# Fitting a nanobody to ribonuclease VapC

How does a binder grip a surface that is greasy and charged at once? This site on the bacterial ribonuclease VapC is largely helical, with leucines, valines and alanines lying beside arginine and aspartate. A nanobody has to cover the hydrocarbon while leaving the polar groups with partners or water.

The target: MLVIDASALVLAVVDTTSRGAAVRQQLLSGVAAPHLVDAECGQALRGLVHRGVLPADRAATSLAAARDLVVQRYPVAPLQSRAWELRDNLSFYNATYVALAEVLDARLLTADRRLATAPGPECPIDLA

The starting nanobody: EVQLVESGGGLVQAGGSLRLSCVASGITIKNKLMAWYRQPPGNERDWVATILADLTEYADSVKGRFTVSRDNAKNTLYLQMNSLEPEDTATYYCWDRRHRIWGQGTLVTVSS

This is the structural model for those sequences.
């Protein structure tokens, strides 16, 4: 199973280029995420609407699609200790995704280049 | 209970067309990731097409010839297959990724 963060999940539901298509292909095998992914995805889509990049009705459709794509969600509280250890190199949000991928012995898929190259993670990280 | 039922398969000559249907019950397919797979005789299931909302992808072997779509009002997934070739002979399955549910399949035979 693959762990996905909000940046890659947003690509999967909005990007019409080959980049988005590649992400969607990877999601056929199933994806997991912490529960916070839903709030982060919603915030990112809201931002796209406010900037005029995406019409509100399309963003609502994308949000529903993103909700369905994540097969299994995990609570954040058990991940806090490891996320705290990573705090010097990663935002706490990013560290939470890394902590989940480490616990599950899974790969992390992200569109965030800084996360993909950061020192500290002990899981494989794929850049979308 | 979630159930997917495929139909529309049959015997068709090379160059012909068929439209497959997959009627879903127990779930609403709107905005969900749905897929078509096919299993050629004696072989494993191969991915054919994916639809997520209005985003579609196709295997290279069918791109340009097959079109996946859905009718939300009928809760039905479609696969339009044009320019059929003998290599397209297979049992075709629709698939709901969220619940990991397959339909029973519909056989398509393409004669040369």
């Amino acid at each position: 199973m693959l762990v996905i963060d909000a940046s890659a999940l947003v690509l999967a539901v909005v990007d019409t280029t080959s980049r988005g298509a590649a992400v969607r292909q990877q999601l056929l095998s199933g994806v997991a995420a912490p529960h916070l992914v839903d709030a982060e995805c919603g915030q990112a889509l809201r931002g796209l609407v406010h900037r005029g990049v995406l019409p509100a009705d399309r963003a609502a459709t994308s949000l529903a699609a993103a909700r369905d794509l994540v097969v299994q969600r995990y609570p954040v509280a058990p991940l806090q200790s490891r996320a705290w250890e990573l705090r010097d190199n990663l935002s706490f949000y990013n560290a939470t995704y890394v902590a989940l991928a480490e616990v599950l012995d899974a790969r992390l898929l992200t569109a965030d280049r800084r996360l993909a190259t950061a020192p500290g993670p002990e899981c494989p990280i794929d850049l979308a | 209970e979630v159930q997917l039922v495929e139909s529309g398969g049959g015997l068709v000559q090379a160059g012909g067309s068929l439209r497959l249907s997959c009627v879903a019950s127990g779930i609403t397919i709107k905005n969900k990731l749905m897929a078509w797979y096919r299993q050629p005789p004696g072989n494993e299931r191969d991915w054919v097409a994916t639809i997520l909302a209005d985003l579609t992808e196709y295997a290279d072997s069918v791109k340009g010839r097959f079109t996946v779509s859905r009718d939300n009002a009928k809760n039905t997934l479609y696969l339009q297959m044009n320019s059929l070739e003998p290599e397209d002979t297979a049992t075709y399955y629709c698939w709901d990724r969220r619940h990991r549910i397959w339909g029973q399949g519909t056989l398509v035979t393409v004669s040369s």

Numbering runs sequentially along each chain, without any antibody scheme. Every structure and every shift in binding here is computed, and none has been checked by experiment.

Initially, the binder's Leu33, Leu52 and Trp95 lie against the patch formed by target Leu28 and Leu69, and its Leu55 meets target Val13. Salt bridges join binder Lys32 to target Asp68 and binder Glu57 to target Arg24. Each variant alters the best design so far and is compared with it.

## The leucine patch and Asp68

If we can afford only variants that improve binding, does L33I/L55I qualify? It doesn't; predicted binding falls sharply. Leu33 touched target Leu28 and Leu69, and Leu55 touched target Val13 and Arg24, but the variant has no reliable placement. Isoleucine branches closer to the backbone and may fit poorly, though we cannot tell at which position.

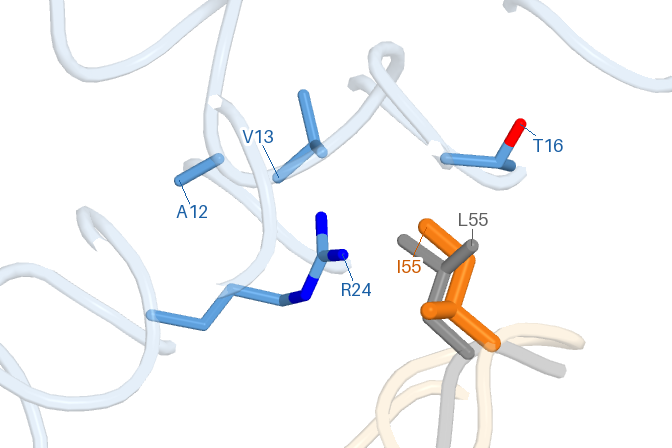
L55I beside target Ala12, Val13, Thr16 and Arg24, with the old side chain gray, the new one orange and the target's residues blue. These views use one predicted model apiece and draw its polar contacts as dashes; a bond that most other predictions lack is treated as absent in the text.

Would you keep L33F or drop it? Keep it; predicted binding improves. Phenylalanine retains leucine's contacts, including a backbone hydrogen bond to target Asp68, and also reaches target Arg24 and Leu27. The broad ring probably covers the patch more fully, outweighing the loss of binder Lys32's salt bridge. We carry Phe33 forward.

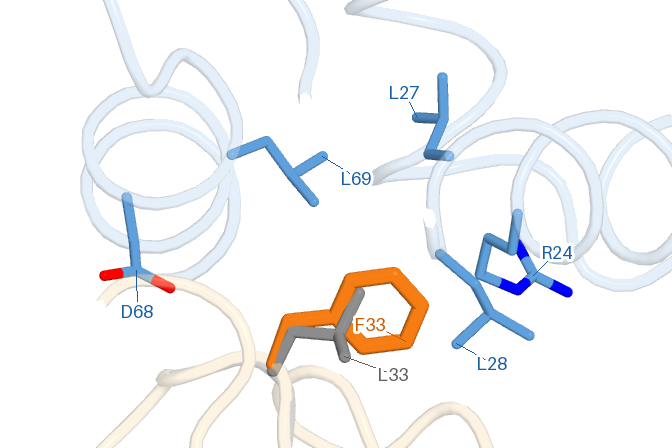
L33F among target Arg24, Leu27, Leu28, Asp68 and Leu69.

How does K30S/F33L bind compared with the best design so far? More weakly, the prediction says. Binder position 30 has no lasting target contact either way, while leucine at 33 gives up target Arg24 and Leu27. Binder Lys32 regains its salt bridge, but the previous comparison suggests the ring matters more.

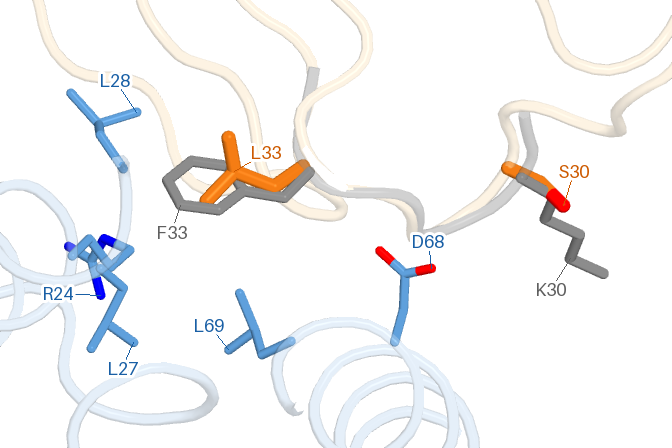
F33L, from K30S/F33L, with target Arg24, Leu27, Leu28, Asp68 and Leu69.

Does R98P earn a place on our budget? It doesn't; computed binding goes down. Arg98 hydrogen-bonded to the backbone of target Asp68 and Val70, despite the like charge of target Arg73 nearby. Proline makes no lasting contact: it has no hydrogen to donate and may also constrain the loop.

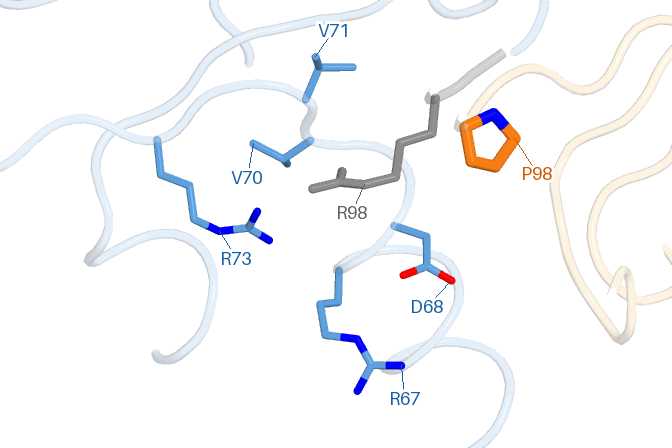
R98P near target Asp68, Val70, Val71 and Arg73.

## Around Arg24 and Ala65

Should we keep L52N? Drop it; predicted binding suffers badly. Leu52 rested against target Ala65, Leu69 and Arg24, which asparagine only grazes, and binder Phe33 loses target Leu27. A short, polar amide seems a poor filling for this largely greasy space.

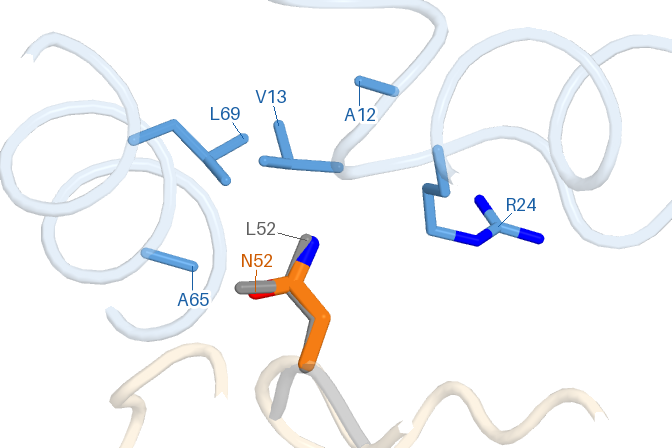
L52N among target Ala12, Val13, Arg24, Ala65 and Leu69.

Where does N31G stand against the best design so far? Its predicted binding is about the same. Asn31 touched target Ala64, whereas glycine merely brushes target Ala65, and binder Phe33 loses its backbone hydrogen bond. Neither lost contact appears essential, and Asn31 stays.

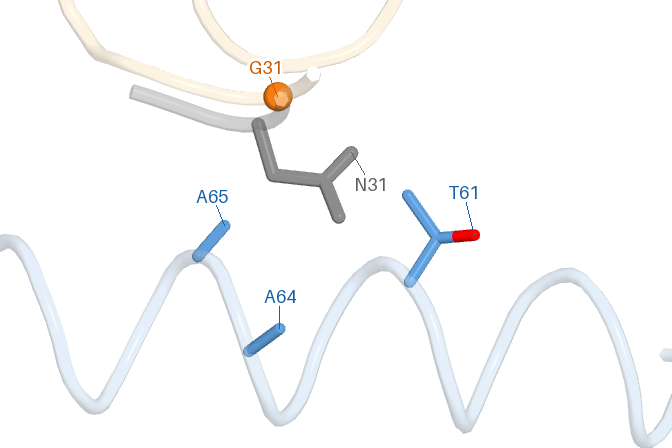
N31G beside target Thr61, Ala64 and Ala65.

Is L55D/R97G worth paying for? No; modelled binding drops steeply. Asp55 gains a salt bridge to target Arg24 but loses leucine's contact with target Val13. Gly97 gives up arginine's hydrogen bonds to the backbone of target Leu27 and Leu69, along with its cover of the leucine patch. Either change could be responsible, and the new salt bridge does not rescue the pair.

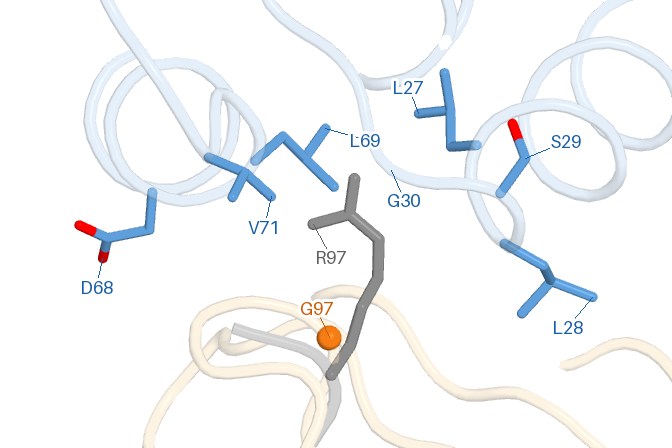
R97G, from L55D/R97G, with target Leu27, Leu28, Leu69 and Val71.

Would you hold on to K32Q/L55R? Let it go; binding is predicted to suffer greatly. Gln32 turns lysine's contact with target Asp68 into a hydrogen bond. Arg55 bonds to the backbone of target Val14, but leaves target Val13 and brings positive charge near target Arg24 and Arg58. Repulsion is plausible, though the changes are not tested apart.

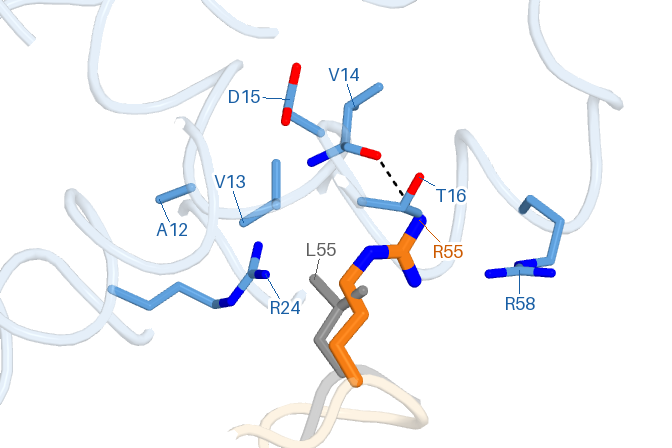
L55R, from K32Q/L55R, near target Val13, Val14, Arg24 and Arg58.

How does T50S compare? It is expected to bind much as the best design so far does. Threonine touched target Leu28, while serine, a methyl group smaller, only skims target Leu28 and Gln25. That methyl apparently adds little, and Thr50 remains.

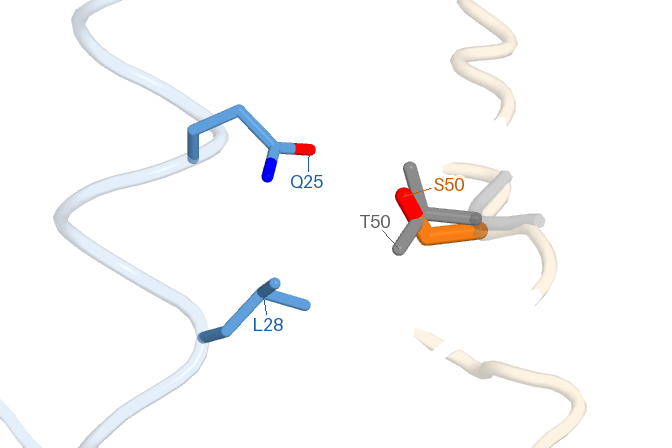
T50S beside target Gln25 and Leu28.

Does F33K/T50R make the cut? It doesn't; predicted binding plunges, and the model cannot place the binder with confidence. Both original residues touched target Leu28. Putting long, positive side chains against a leucine patch, close to target Arg24, is probably costly, but we cannot divide the blame.

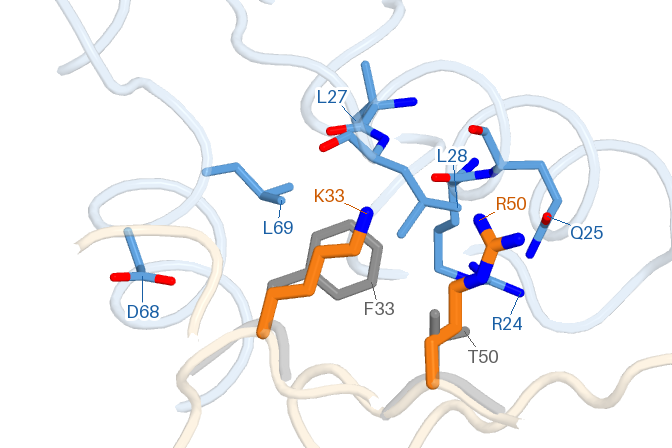
F33K/T50R laid onto the earlier design's pose, with target Arg24, Gln25, Leu27, Leu28, Asp68 and Leu69.

Keep L52F, or drop it? Drop it; computed binding is far weaker, and no dependable arrangement emerges. The space leucine occupied among target Arg24, Ala65 and Leu69 may be too tight for a ring. Together with the asparagine variant, this suggests that position 52 needs both the right size and a nonpolar surface.

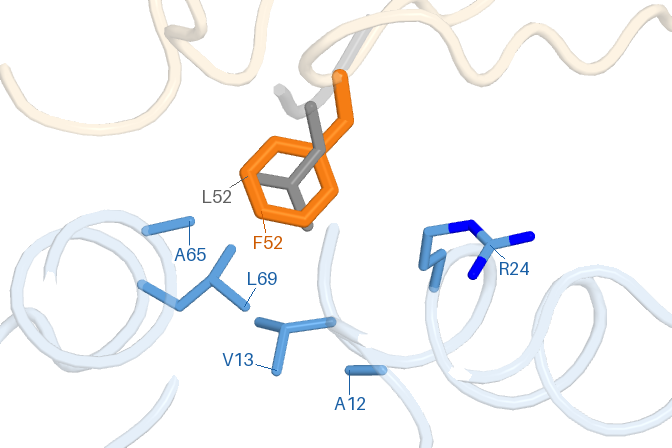
L52F among target Ala12, Val13, Arg24, Ala65 and Leu69.

How does E57Y measure up? It is predicted to bind far more weakly, with its placement uncertain. Glu57 lay against target Ala21 and formed a salt bridge with target Arg24. Tyrosine removes the charge and adds bulk, and either could unsettle the interface.

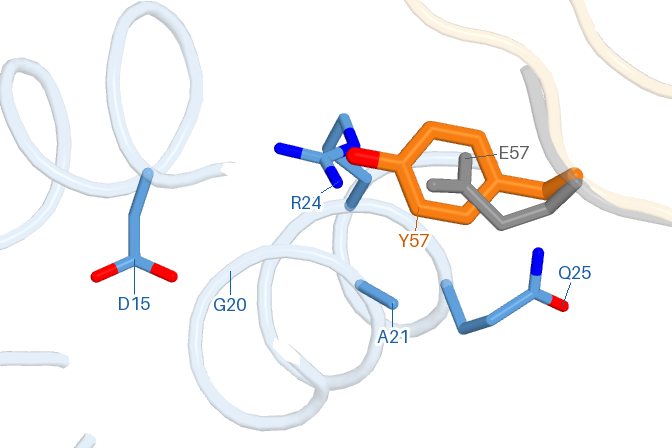
E57Y laid onto the earlier design's pose, near target Asp15, Ala21, Arg24 and Gln25.

## The Val13 side and the CDR3 edge

Does A53L deserve our budget? It does; predicted binding rises greatly. Alanine scarcely reached target Thr61 and Ala65, whereas leucine settles against both and against target Val13. It probably fills vacant nonpolar space, which more than offsets losses such as binder Leu52's contact with target Ala65. Leu53 joins Phe33 in the best design so far.

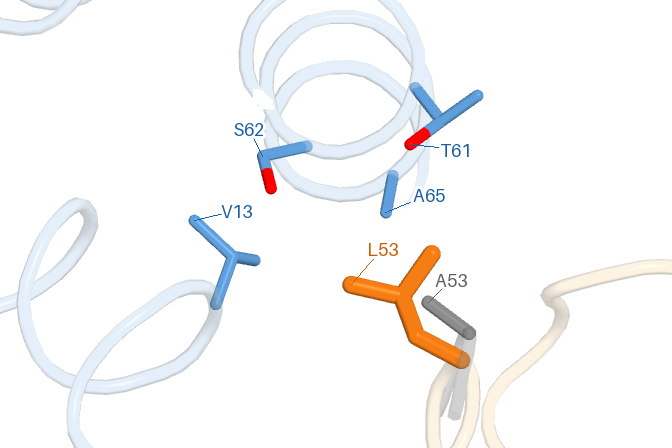
A53L with target Val13, Thr61, Ser62 and Ala65.

Would you keep L55W? Drop it; modelled binding suffers severely. Tryptophan retains leucine's contacts with target Val13 and Arg24 and adds target Val14 and Thr16. The contacts don't explain the result, so touching more of the target is no guarantee.

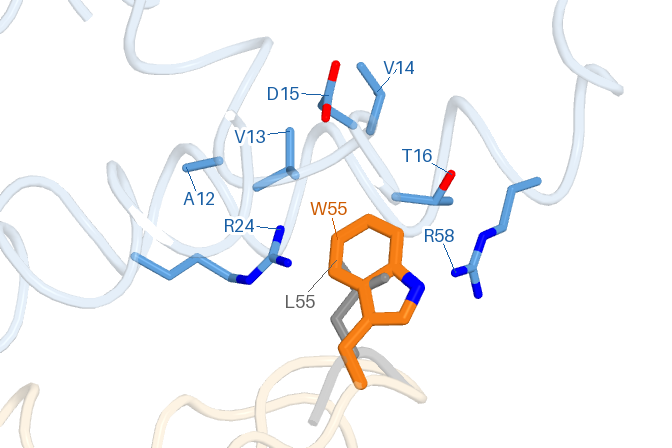
L55W near target Val13, Val14, Thr16 and Arg24.

How does R97Q/R100N bind beside the best design so far? More tightly, by prediction. Gln97 keeps arginine's contact and backbone hydrogen bond with target Leu69 but releases target Leu27 and Ser29. Arg100 only skirted target Leu28 through Gly30, and Asn100 has no lasting contact. The contacts shrink, so shedding positive charge may be what helps, though neither change can be credited alone. Both carry forward.

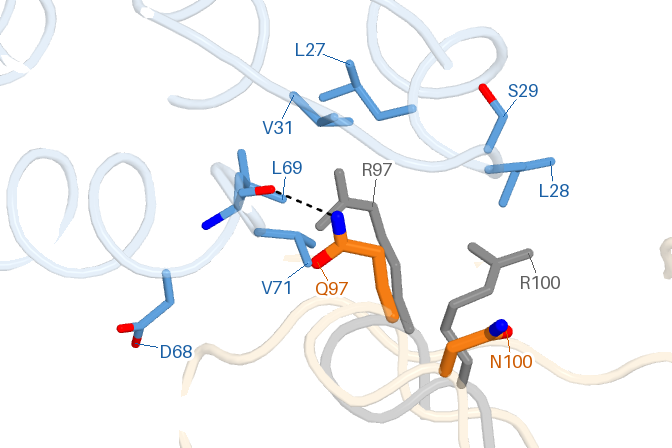
R97Q/R100N with target Leu27, Leu28, Ser29, Asp68 and Leu69.

On this new background, does L55W qualify? It doesn't; predicted binding goes down. Leu55 now touches only target Arg24, and tryptophan adds target Val13, Val14 and Thr16. Meanwhile binder Leu53 loses target Thr61 and binder Glu57 fits less closely against target Arg24, so the large ring may be disturbing its neighbours.

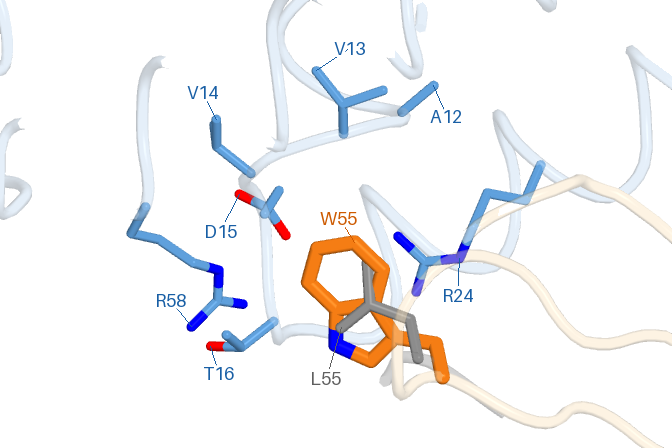
L55W on the updated design, near target Val13, Val14, Thr16 and Arg24.

Is T50D/L55Q one to keep? No; computed binding suffers. Asp50 turns threonine's faint contact with target Gln25 into a hydrogen bond, and Gln55 adds target Thr16 to leucine's contact with target Arg24. Yet binder Leu53 and Glu57 loosen as they did with tryptophan. The new contacts may not repay those losses or the cost of taking polar groups out of water.

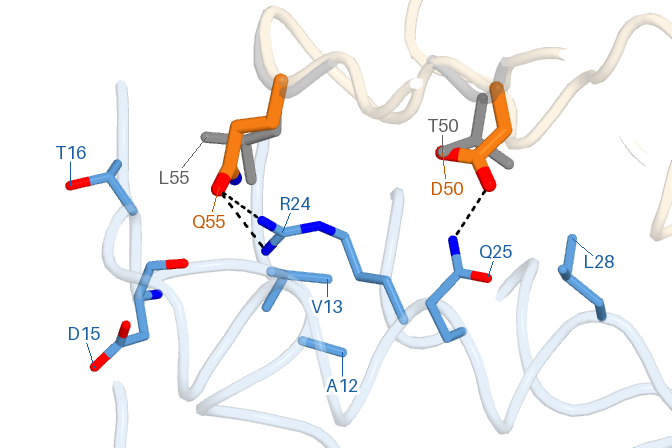
T50D/L55Q with target Thr16, Arg24, Gln25 and Leu28.

What does F33I do relative to the best design so far? It is predicted to bind much more weakly. Isoleucine touches the same target Leu27, Leu28 and Leu69, but binder Lys32 loses target Asp68, Trp47 loses target Leu28, and Leu53 loses target Val13. Although new contacts form elsewhere, the smaller, branched side chain seems to seat the binder less well than the flat ring.

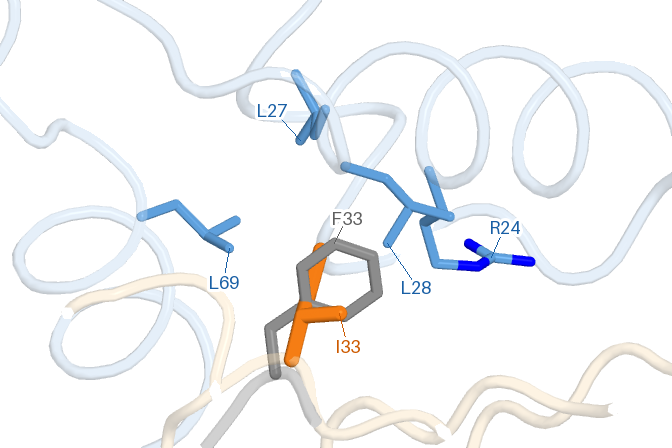
F33I among target Arg24, Leu27, Leu28 and Leu69.

Can we justify spending on L53I? We can't; predicted binding is essentially flat. Isoleucine keeps target Thr61 and Ala65 and loses target Val13, which binder Leu52 and Leu55 pick up. The neighbours apparently compensate, and Leu53 stays.

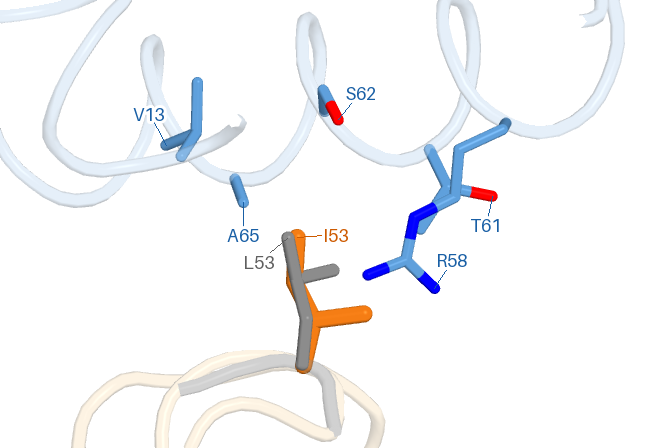
L53I with target Val13, Thr61, Ser62 and Ala65.

## The whole interface

The best design overall carries L33F/A53L/R97Q/R100N. It is predicted to bind far better than the starting nanobody, and its interface is modelled with confidence.

Its sequence: EVQLVESGGGLVQAGGSLRLSCVASGITIKNKFMAWYRQPPGNERDWVATILLDLTEYADSVKGRFTVSRDNAKNTLYLQMNSLEPEDTATYYCWDQRHNIWGQGTLVTVSS

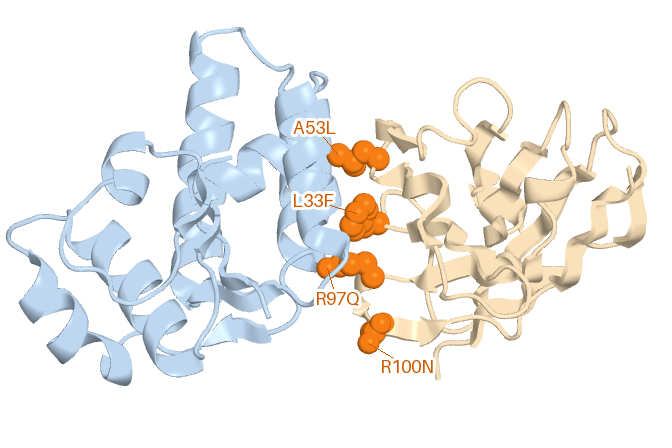
The final complex, with the target pale blue, the binder pale orange and side chains that differ from the start as orange spheres.

So what does this target want? The predictions favor a closely fitted nonpolar core: phenylalanine at binder position 33 over target Leu27, Leu28 and Leu69, leucine at 52 against target Arg24 and Leu69, and leucine or isoleucine at 53 against target Thr61 and Ala65. Binder Trp47 and Trp95 also cover target Leu28, though neither is varied.

Around that core, they favor glutamate at 57 to pair with target Arg24, leucine at 55, and arginine at 98 to hydrogen-bond with the target backbone near Val70. Neutral amides at 97 and 100 are favored as a pair, while positions 31 and 50 tolerate the smaller residues tried.

The predictions argue against leucine or isoleucine at 33, asparagine or a ring at 52, tryptophan at 55, tyrosine at 57 and proline at 98. Added charge on the leucine patch or at 55 also looks unfavorable, although that evidence comes only from paired changes.